# A nanobody against a Bacillales DUF4367 protein

The target was a DUF4367 domain-containing protein from Bacillales.

Target sequence: MRSHLLCIISALTLGLSTAPAYAAQEDKPQPLEEIYPQLGYKPVEEAVREFEEHTKEDLKLPTRLPPIPFTHIFGRFYEDKQYGINDGLSIEYINEDLGENHFNIDIRPLKNKIKLRNKGGQKIYRLQNGEEAIYIVDRNHTLLVFEKDHWQYMLGVSKRIADRVPPEMLVSIANSTILD

Starting nanobody, numbered sequentially along its chain: QVQLVESGGGLVQPGGSLRLSCVASGFEDNEYSPYAMGWFRQAPGKEREGLSRIFSIRPVLTSYSDSVKGRFTISRDNAKNTVYLQMNSLKPEDTAVYYCARNDEFTITKWDFDYWGQGTQVTVSS

Backbone model:
């Protein structure tokens, strides 16, 4: 007697409010290609062009990446029209399947750089051009902050992958913005 | 230890305005620490609704529920470790407990916040 199966099918079609069975299907995350554009992200090349047009300065991006797999890259230019102090470019390297594989590059015009007032918990590295890079470990991240040309760069990864992205790797990535 | 404290709630007439504040303390951030702050609300018998987010070091990234878009604005004062929610053109359906929350992650797809304030009541009634 198949009345149980037919009743379940009929109940599911009539009872859209029966969340348990429907909830399992609704836990499926949206594709990154849908989420990021809704938040103003776009292909990196477009975001960089907008940022360069706004600032009237050429930007050099790293040519090296962390040695971990990524599935997506997005960029976002933000223009602070009201105060002009928070203009910036954010570039995100993401893995849809390995959430800890996230690499961020945040860039600000030097005139609007963030100054470090509390110098505890940092380590200084020298870049190939002689400039300093500040290595910081905070609650959940490892970060490398440096200045080059007209820009302050911040490179960041999760502490969950810091063993695969040691500070020397971040320094190598930073040096790839300095050289051709 | 770590604490988020909301203030600025209260009773207001429809069409009125309120400004909520969220003061963060005990997190021991440096000026480069990446984190997000968000505003949420929960009305009686409803699920908690995410309203907006703002990030510490990267460009302002906001999203708003359709019911508050154009009326609510998130902002930040880093010198005071304070995040604000400016609420204009308030409606009775905005009545809820409003929560400040914090997440120490980079990703913009994460709305699962680690730290929460105690909440502040907003009541919109004539």
């Amino acid at each position: 007697m198949r009345s149980h199966l037919l009743c379940i099918i009929s109940a599911l079609t009539l009872g859209l409010s029966t969340a348990p069975a429907y909830a399992a299907q609704e836990d499926k995350p949206q594709p990154l290609e849908e989420i990021y554009p809704q938040l103003g992200y776009k292909p990196v090349e477009e975001a960089v062009r907008e940022f360069e047009e706004h600032t009237k300065e050429d930007l050099k991006l790293p040519t090296r990446l962390p040695p971990i797999p990524f599935t997506h890259i997005f960029g976002r230019f933000y223009e602070d029209k009201q105060y002009g102090i928070n203009d910036g470019l954010s570039i995100e390297y993401i893995n849809e399947d390995l959430g800890e594989n996230h690499f961020n590059i945040d860039i600000r015009p030097l005139k609007n750089k963030i100054k470090l007032r509390n110098k505890g918990g940092q380590k200084i590295y020298r870049l190939q051009n002689g400039e300093e890079a500040i290595y910081i470990v905070d609650r959940n991240h490892t970060l490398l902050v440096f200045e080059k040309d007209h820009w302050q760069y911040m490179l960041g990864v999760s502490k969950r992958i810091a063993d695969r992205v040691p500070p020397e790797m971040l320094v190598s990535i930073a040096n790839s913005t300095i050289l051709d | 230890q770590v604490q988020l404290v909301e203030s600025g709630g209260g009773l207001v007439q429809p069409g009125g305005s309120l400004r909520l504040s969220c003061v963060a303390s005990g997190f021991e951030d440096n000026e480069y620490s990446p984190y997000a702050m968000g505003w949420f609300r929960q009305a009686p018998g409803k699920e908690r609704e995410g309203l907006s987010r703002i990030f510490s070091i990267r460009p302002v990234l906001t999203s708003y529920s359709d019911s508050v878009k154009g009326r609510f604005t998130i902002s930040r004062d880093n010198a005071k470790n304070t995040v604000y929610l400016q609420m204009n053109s308030l409606k009775p359906e905005d009545t809820a407990v409003y929560y400040c929350a914090r997440n120490d992650e980079f990703t913009i797809t994460k709305w699962d916040f680690d730290y929460w304030g105690q909440g502040t009541q907003v009541t919109v009634s004539s």

All structures and effects on binding described here were computed, not measured.

## CDR1 and the target's L116 and L143

Round 1 made the mutation S33K in CDR1, where the serine had grazed the target's D138 and L143. The variant was expected to be a much weaker binder. It could not be placed reliably on the target, perhaps because lysine was too long for the available space.

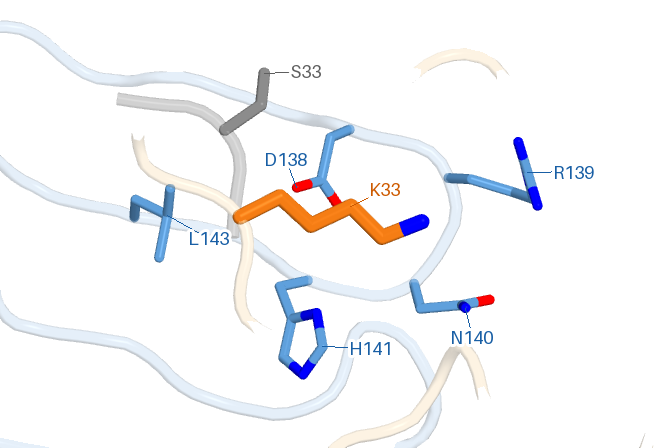
S33K near target D138, H141 and L143, with the old side chain gray, the new one orange and target residues blue. These views use one predicted model apiece and draw its polar contacts as dashes; the text counts only contacts that most of the models share.

In round 2, N30G removed a CDR1 side chain that had rested against target L116. The mutation was predicted to be tolerated, without gain, and the parent was kept. The pose shifted, G30 only brushed target K119, and the binder's P34 left target L143. The asparagine's packing therefore seemed dispensable.

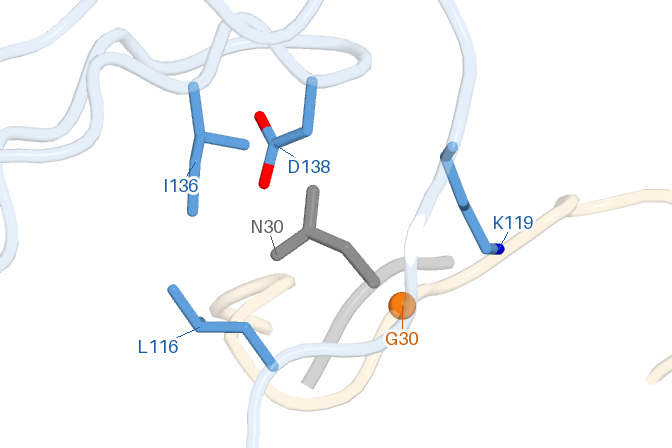
N30G with target L116, K119, I136 and D138.

## The binder's loops across the target's strands and helices

Round 3 combined R58L in CDR2 with I108L and T109I in CDR3. R58 had formed a salt bridge with target E92, while I108 had lain against target Y36, L39 and Y41, and T109 against target L32, I35 and Y36. The combination scored far below the parent. No dependable complex emerged, and the lost charge could not be separated from the altered CDR3 shapes as a cause.

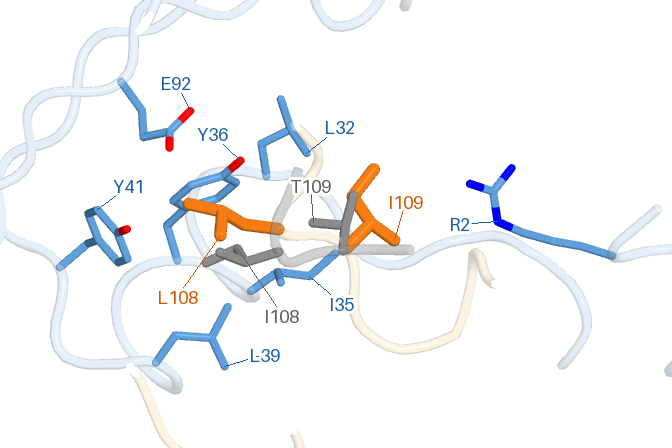
I108L and T109I with target L32, I35, Y36, L39 and Y41.

Round 4 brought together S33F and P34H in CDR1 and Y115D in CDR3. S33 had sat near target D138 and L143, P34 had packed against target H141 and L143, and Y115 had hydrogen-bonded to target R139. The set was predicted to be severely damaging. Its binding mode was unresolved; crowding in CDR1 and loss of the hydrogen bond were both plausible causes.

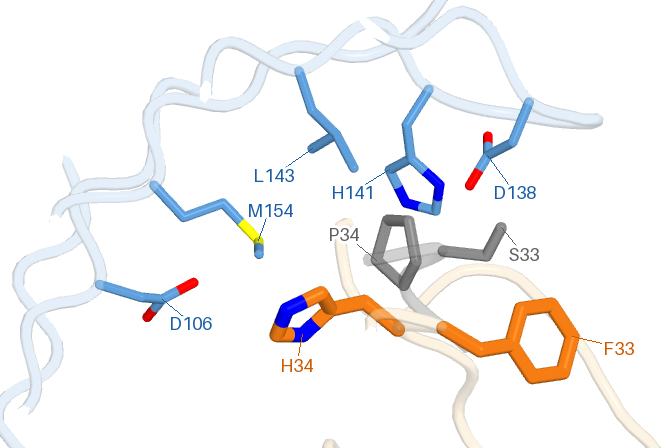
P34H and S33F with target D138, H141 and L143.

Round 5 altered CDR2 with R58S, P59T and L61A. R58 had paired with target E92, P59 had met target Y78 and G88 and made a backbone hydrogen bond to target R76, and L61 had leaned on target Y41 and R76. These mutations were expected to reduce affinity sharply. No trustworthy pose remained, possibly because too much of the loop's contact surface changed at once.

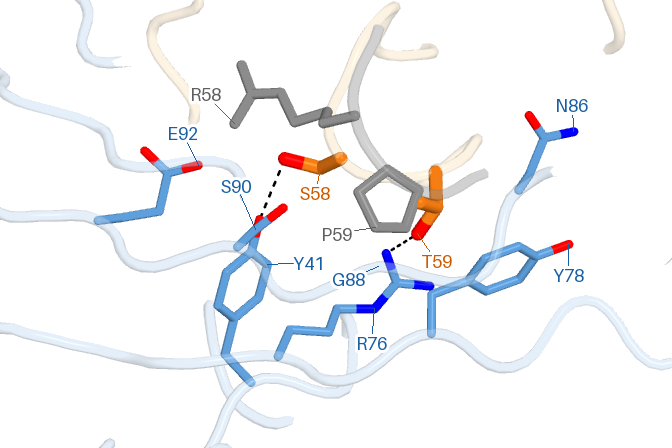
P59T and R58S with target R76, Y78, G88 and E92.

E31F, R58T and I108M, one in each CDR, made up round 6. E31 had contacted target I114, L116 and R117, holding the last by a salt bridge and a hydrogen bond to its backbone. R58 had engaged target E92, and I108 the patch around target Y36. The result was computed to be highly unfavorable. The nanobody found no clear position, which might have reflected the removal of salt bridges from separate loops.

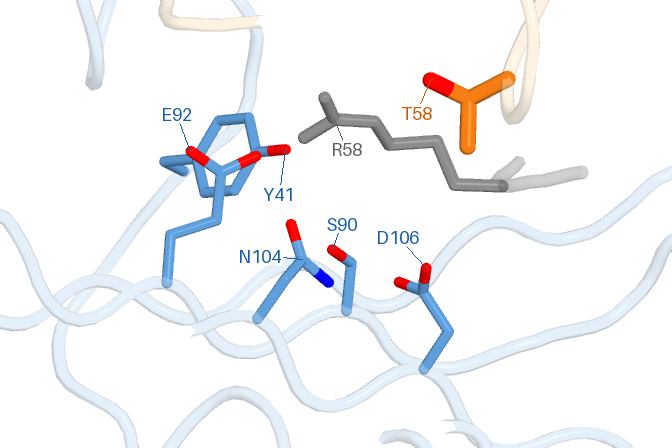
R58T with target S90, E92, N104 and D106.

Round 7 introduced P59G alone, replacing the CDR2 proline that had contacted target R76, Y78 and G88. This variant was expected to be a stronger binder and became the parent. G59 merely skimmed Y78, but the binder's R58 gained a backbone hydrogen bond to target R76 and packing against target S90, and its F27 reached target R139. Glycine's flexibility probably let the neighboring arginine settle more closely on the strands.

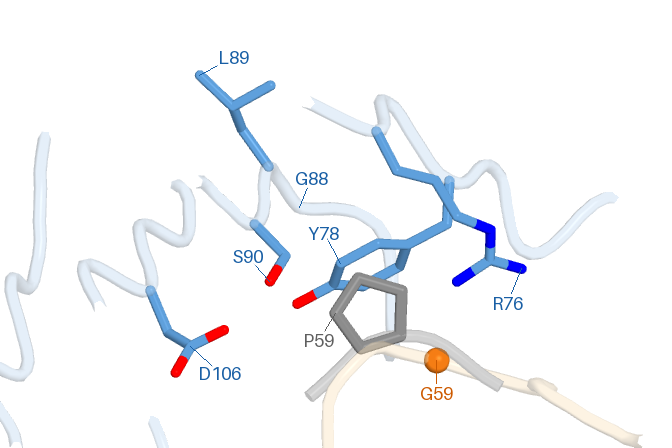
P59G with target R76, Y78, G88 and S90.

Round 8 applied N30S, L61G and F106W to the new parent. N30 had touched target L116, L61 had covered target L39, Y41 and R76, and F106 in CDR3 had lightly met target H102, N104 and H141. The variant scored below the parent. In a shifted pose, W106 packed against target N104, H141 and G156, but S30 and G61 made only faint contacts, and the binder's R58 lost a hydrogen bond to target N104. The losses apparently outweighed the added aromatic surface.

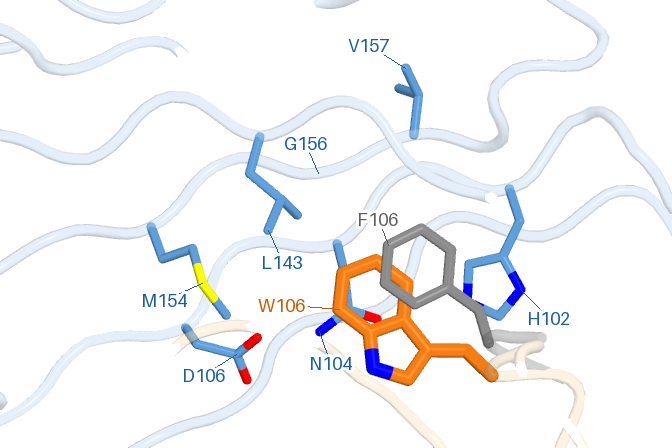
F106W with target H102, N104 and G156.

## The target's basic loops and the patch around its L39

In round 9, D104K reversed the charge of a CDR3 residue that had lain against target R139 and N140, forming a salt bridge with the arginine. It was predicted to be very damaging. No credible complex was obtained, consistent with an attraction to R139 turning into repulsion.

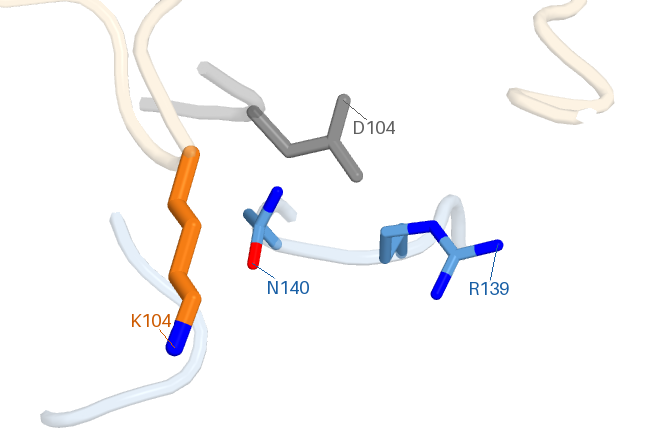
D104K with target R139 and N140.

Round 10 placed aromatic residues through D29W, T62W and I108Y. D29 in CDR1 had made a backbone hydrogen bond to target K119, T62 in CDR2 had just reached target L39, and I108 had occupied the target's Y36, L39 and Y41 patch. Affinity was expected to fall steeply. The pose was uncertain, and any of the bulky rings could have been responsible.

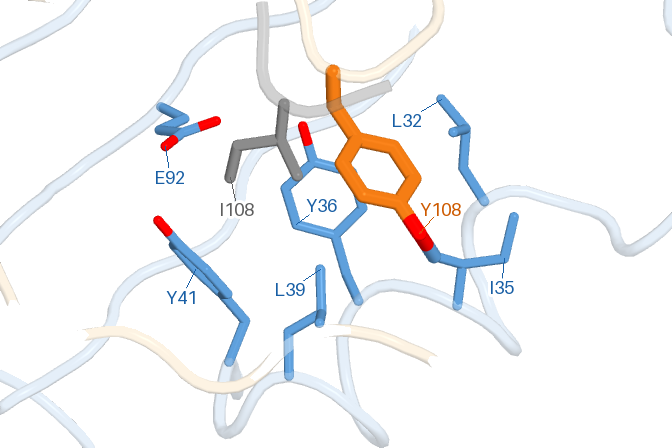
I108Y with target Y36, L39 and Y41.

Round 11 made only D29L, at the residue whose backbone had bonded to target K119. This was computed to be strongly unfavorable, and no reliable pose was found. The backbone contact alone did not explain the loss; the aspartate might have shaped CDR1 or complemented the nearby positive charge.

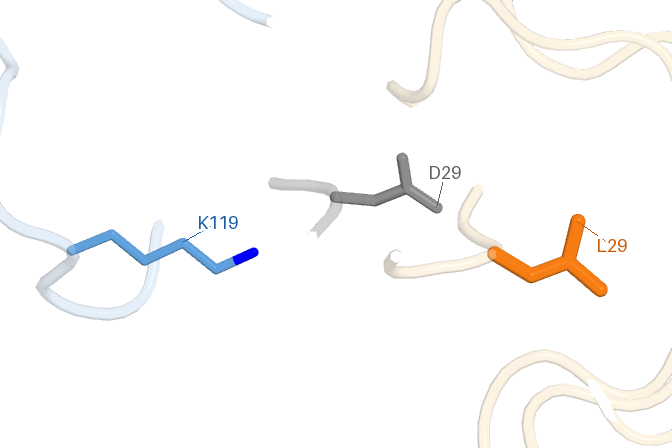
D29L, laid onto the parent's pose, with target K119.

Round 12 tested L61Y, where the CDR2 leucine had nestled against target L39, Y41 and R76. It scored level with the parent, which was retained. Tyrosine kept only the L39 contact, while packing elsewhere in CDR1 and CDR2 was both gained and lost, perhaps in rough balance.

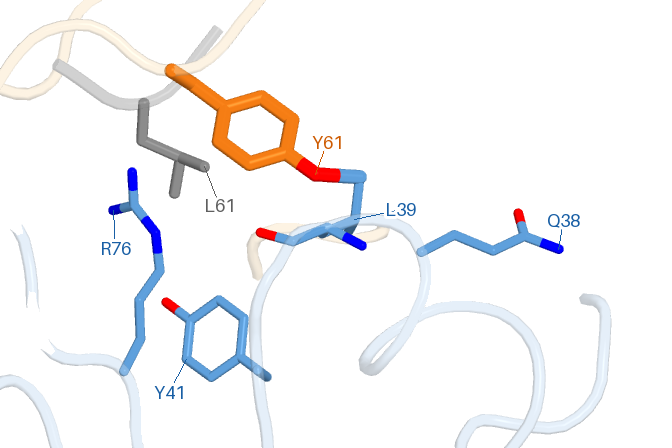
L61Y with target Q38, L39, Y41 and R76.

## The CDR1 rim and the central strands

In round 13, E28Q neutralized a CDR1 residue that had no persistent target contact. The effect was predicted to be neutral, and the parent stayed. Glutamine likewise found no partner, which probably explained the indifference.

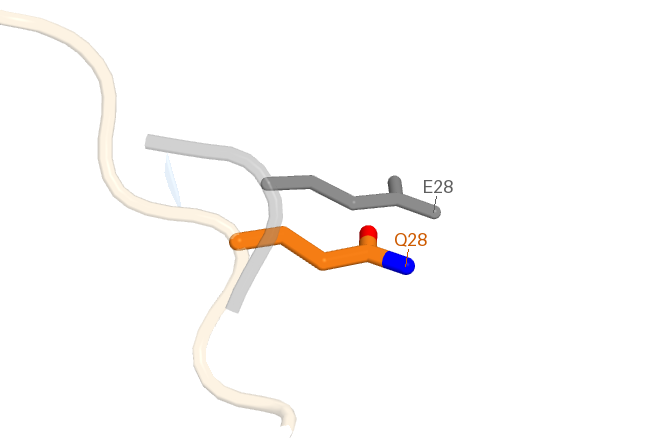
E28Q, with no target residue close enough to be drawn.

Round 14 made P34N, replacing the CDR1 proline that had rested on target H141 and L143. The variant was expected to be a weaker binder. Asparagine kept only the H141 contact, and the binder's Y32 gained target L143 but lost target I114 and V145, including its hydrogen bond to the I114 backbone. The proline's rigidity might have helped to position that tyrosine.

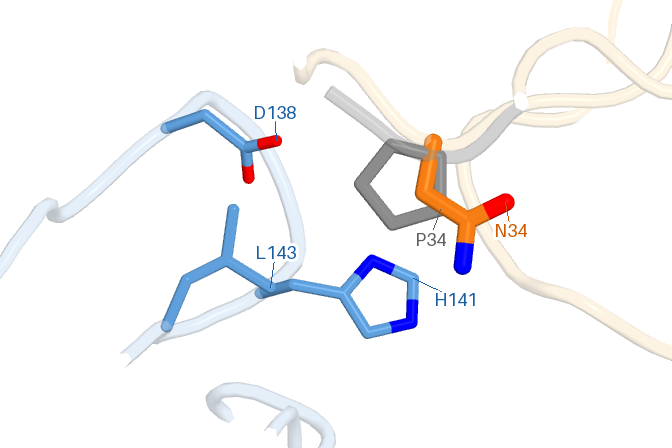
P34N with target D138, H141 and L143.

Round 15 joined I57H and R58G in CDR2 with I108M. I57 had grazed target D106 and M154, R58 had engaged target R76, S90, E92 and N104, and I108 had met target Y36, L39 and Y41. The set was predicted to be tolerated, but offered no advantage and was not adopted. H57 lay lightly against target E92 and N104, G58 preserved the backbone bond to R76, and M108 kept the isoleucine's partners. The E92 salt bridge thus seemed unnecessary in this setting, so its removal alone might not have explained the earlier losses.

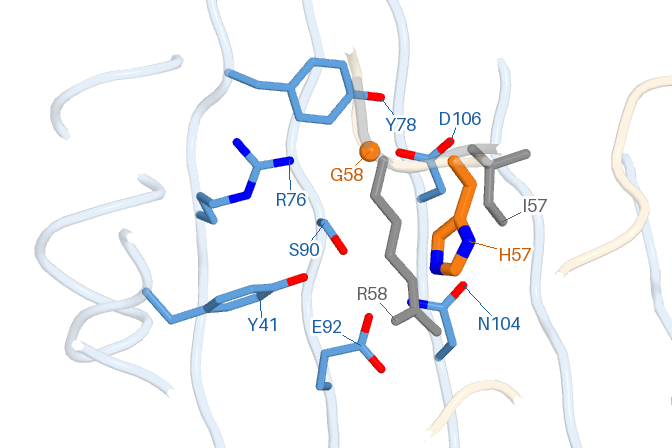
R58G and I57H with target R76, S90, E92 and N104.

Round 16 comprised E28D, N30D and T109A. E28 had lacked a steady partner, N30 had touched target L116, and T109 had packed against target L32 and I35. Together they were expected to enhance affinity greatly, and the variant became the parent. The pose shifted, with D28 forming a salt bridge to target R117, and D30 to both R117 and K119, despite lying near the target's acidic D138. A109 kept only slight contact with the helix. Charge pairing was the likeliest source of the gain, although no mutation was tested alone.

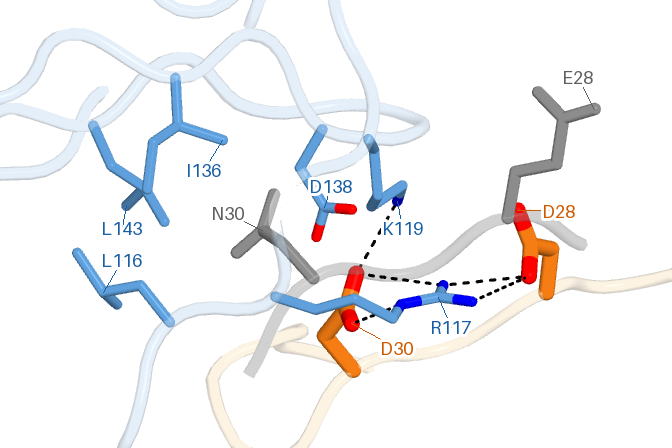
N30D and E28D with target L116, R117, K119 and D138.

Round 17 introduced P34R, F106W and I108P. P34 had rested on target H141, F106 had brushed target Y41, E92, H102 and H141, and I108 had remained against target Y36, L39 and Y41. The variant scored far below the parent and had no well-defined pose. Removing a proline from CDR1 and adding one to CDR3 could have distorted both loops, though the tryptophan might also have contributed.

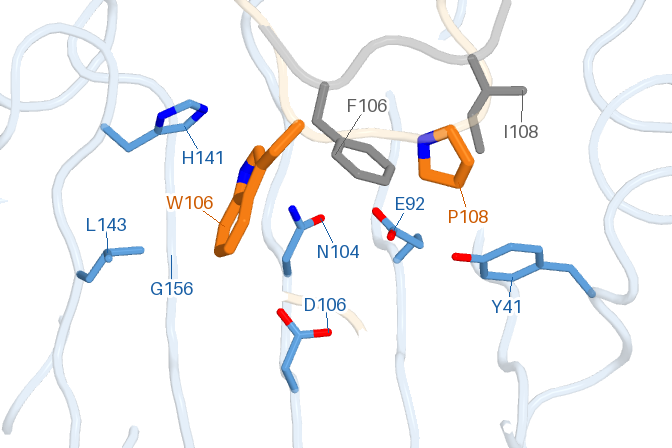
F106W and I108P with target Y41, E92, N104 and H141.

## The interface as a whole

The best design came from round 16 and carried E28D, N30D, P59G and T109A. Its interface was modelled with confidence, and it was expected to be a much stronger binder than the starting nanobody.

Final sequence: QVQLVESGGGLVQPGGSLRLSCVASGFDDDEYSPYAMGWFRQAPGKEREGLSRIFSIRGVLTSYSDSVKGRFTISRDNAKNTVYLQMNSLKPEDTAVYYCARNDEFTIAKWDFDYWGQGTQVTVSS

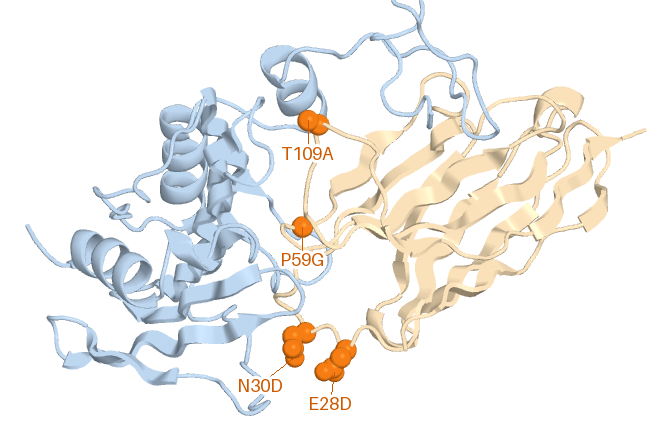
The final complex, with the target pale blue, the binder pale orange and side chains that differ from the start as orange spheres.

The predictions favored acidic binder residues facing the target's basic loops: D28 and D30 toward R117 and K119, D104 toward R139, and the unvaried E105 toward R160. In CDR1 they also favored keeping D29, a small residue at 33 and proline at 34. The binder's Y32, never mutated, spread its ring over target I114, L116, I136, L143 and M154.

In CDR2, the preferred arrangement was glycine at 59, backbone hydrogen bonds to target R76, and R58 paired with target E92 and D106, although that arginine was replaceable in one combination. The patch around target L39 suited hydrophobic binder side chains: leucine or tyrosine at 61, and isoleucine or methionine at 108.

The predictions argued against lysine at binder positions 33 and 104, leucine at 29 and asparagine at 34. Very small residues at 61, tryptophan at 106, and tyrosine or proline at 108 also warranted caution, though they appeared only alongside other mutations.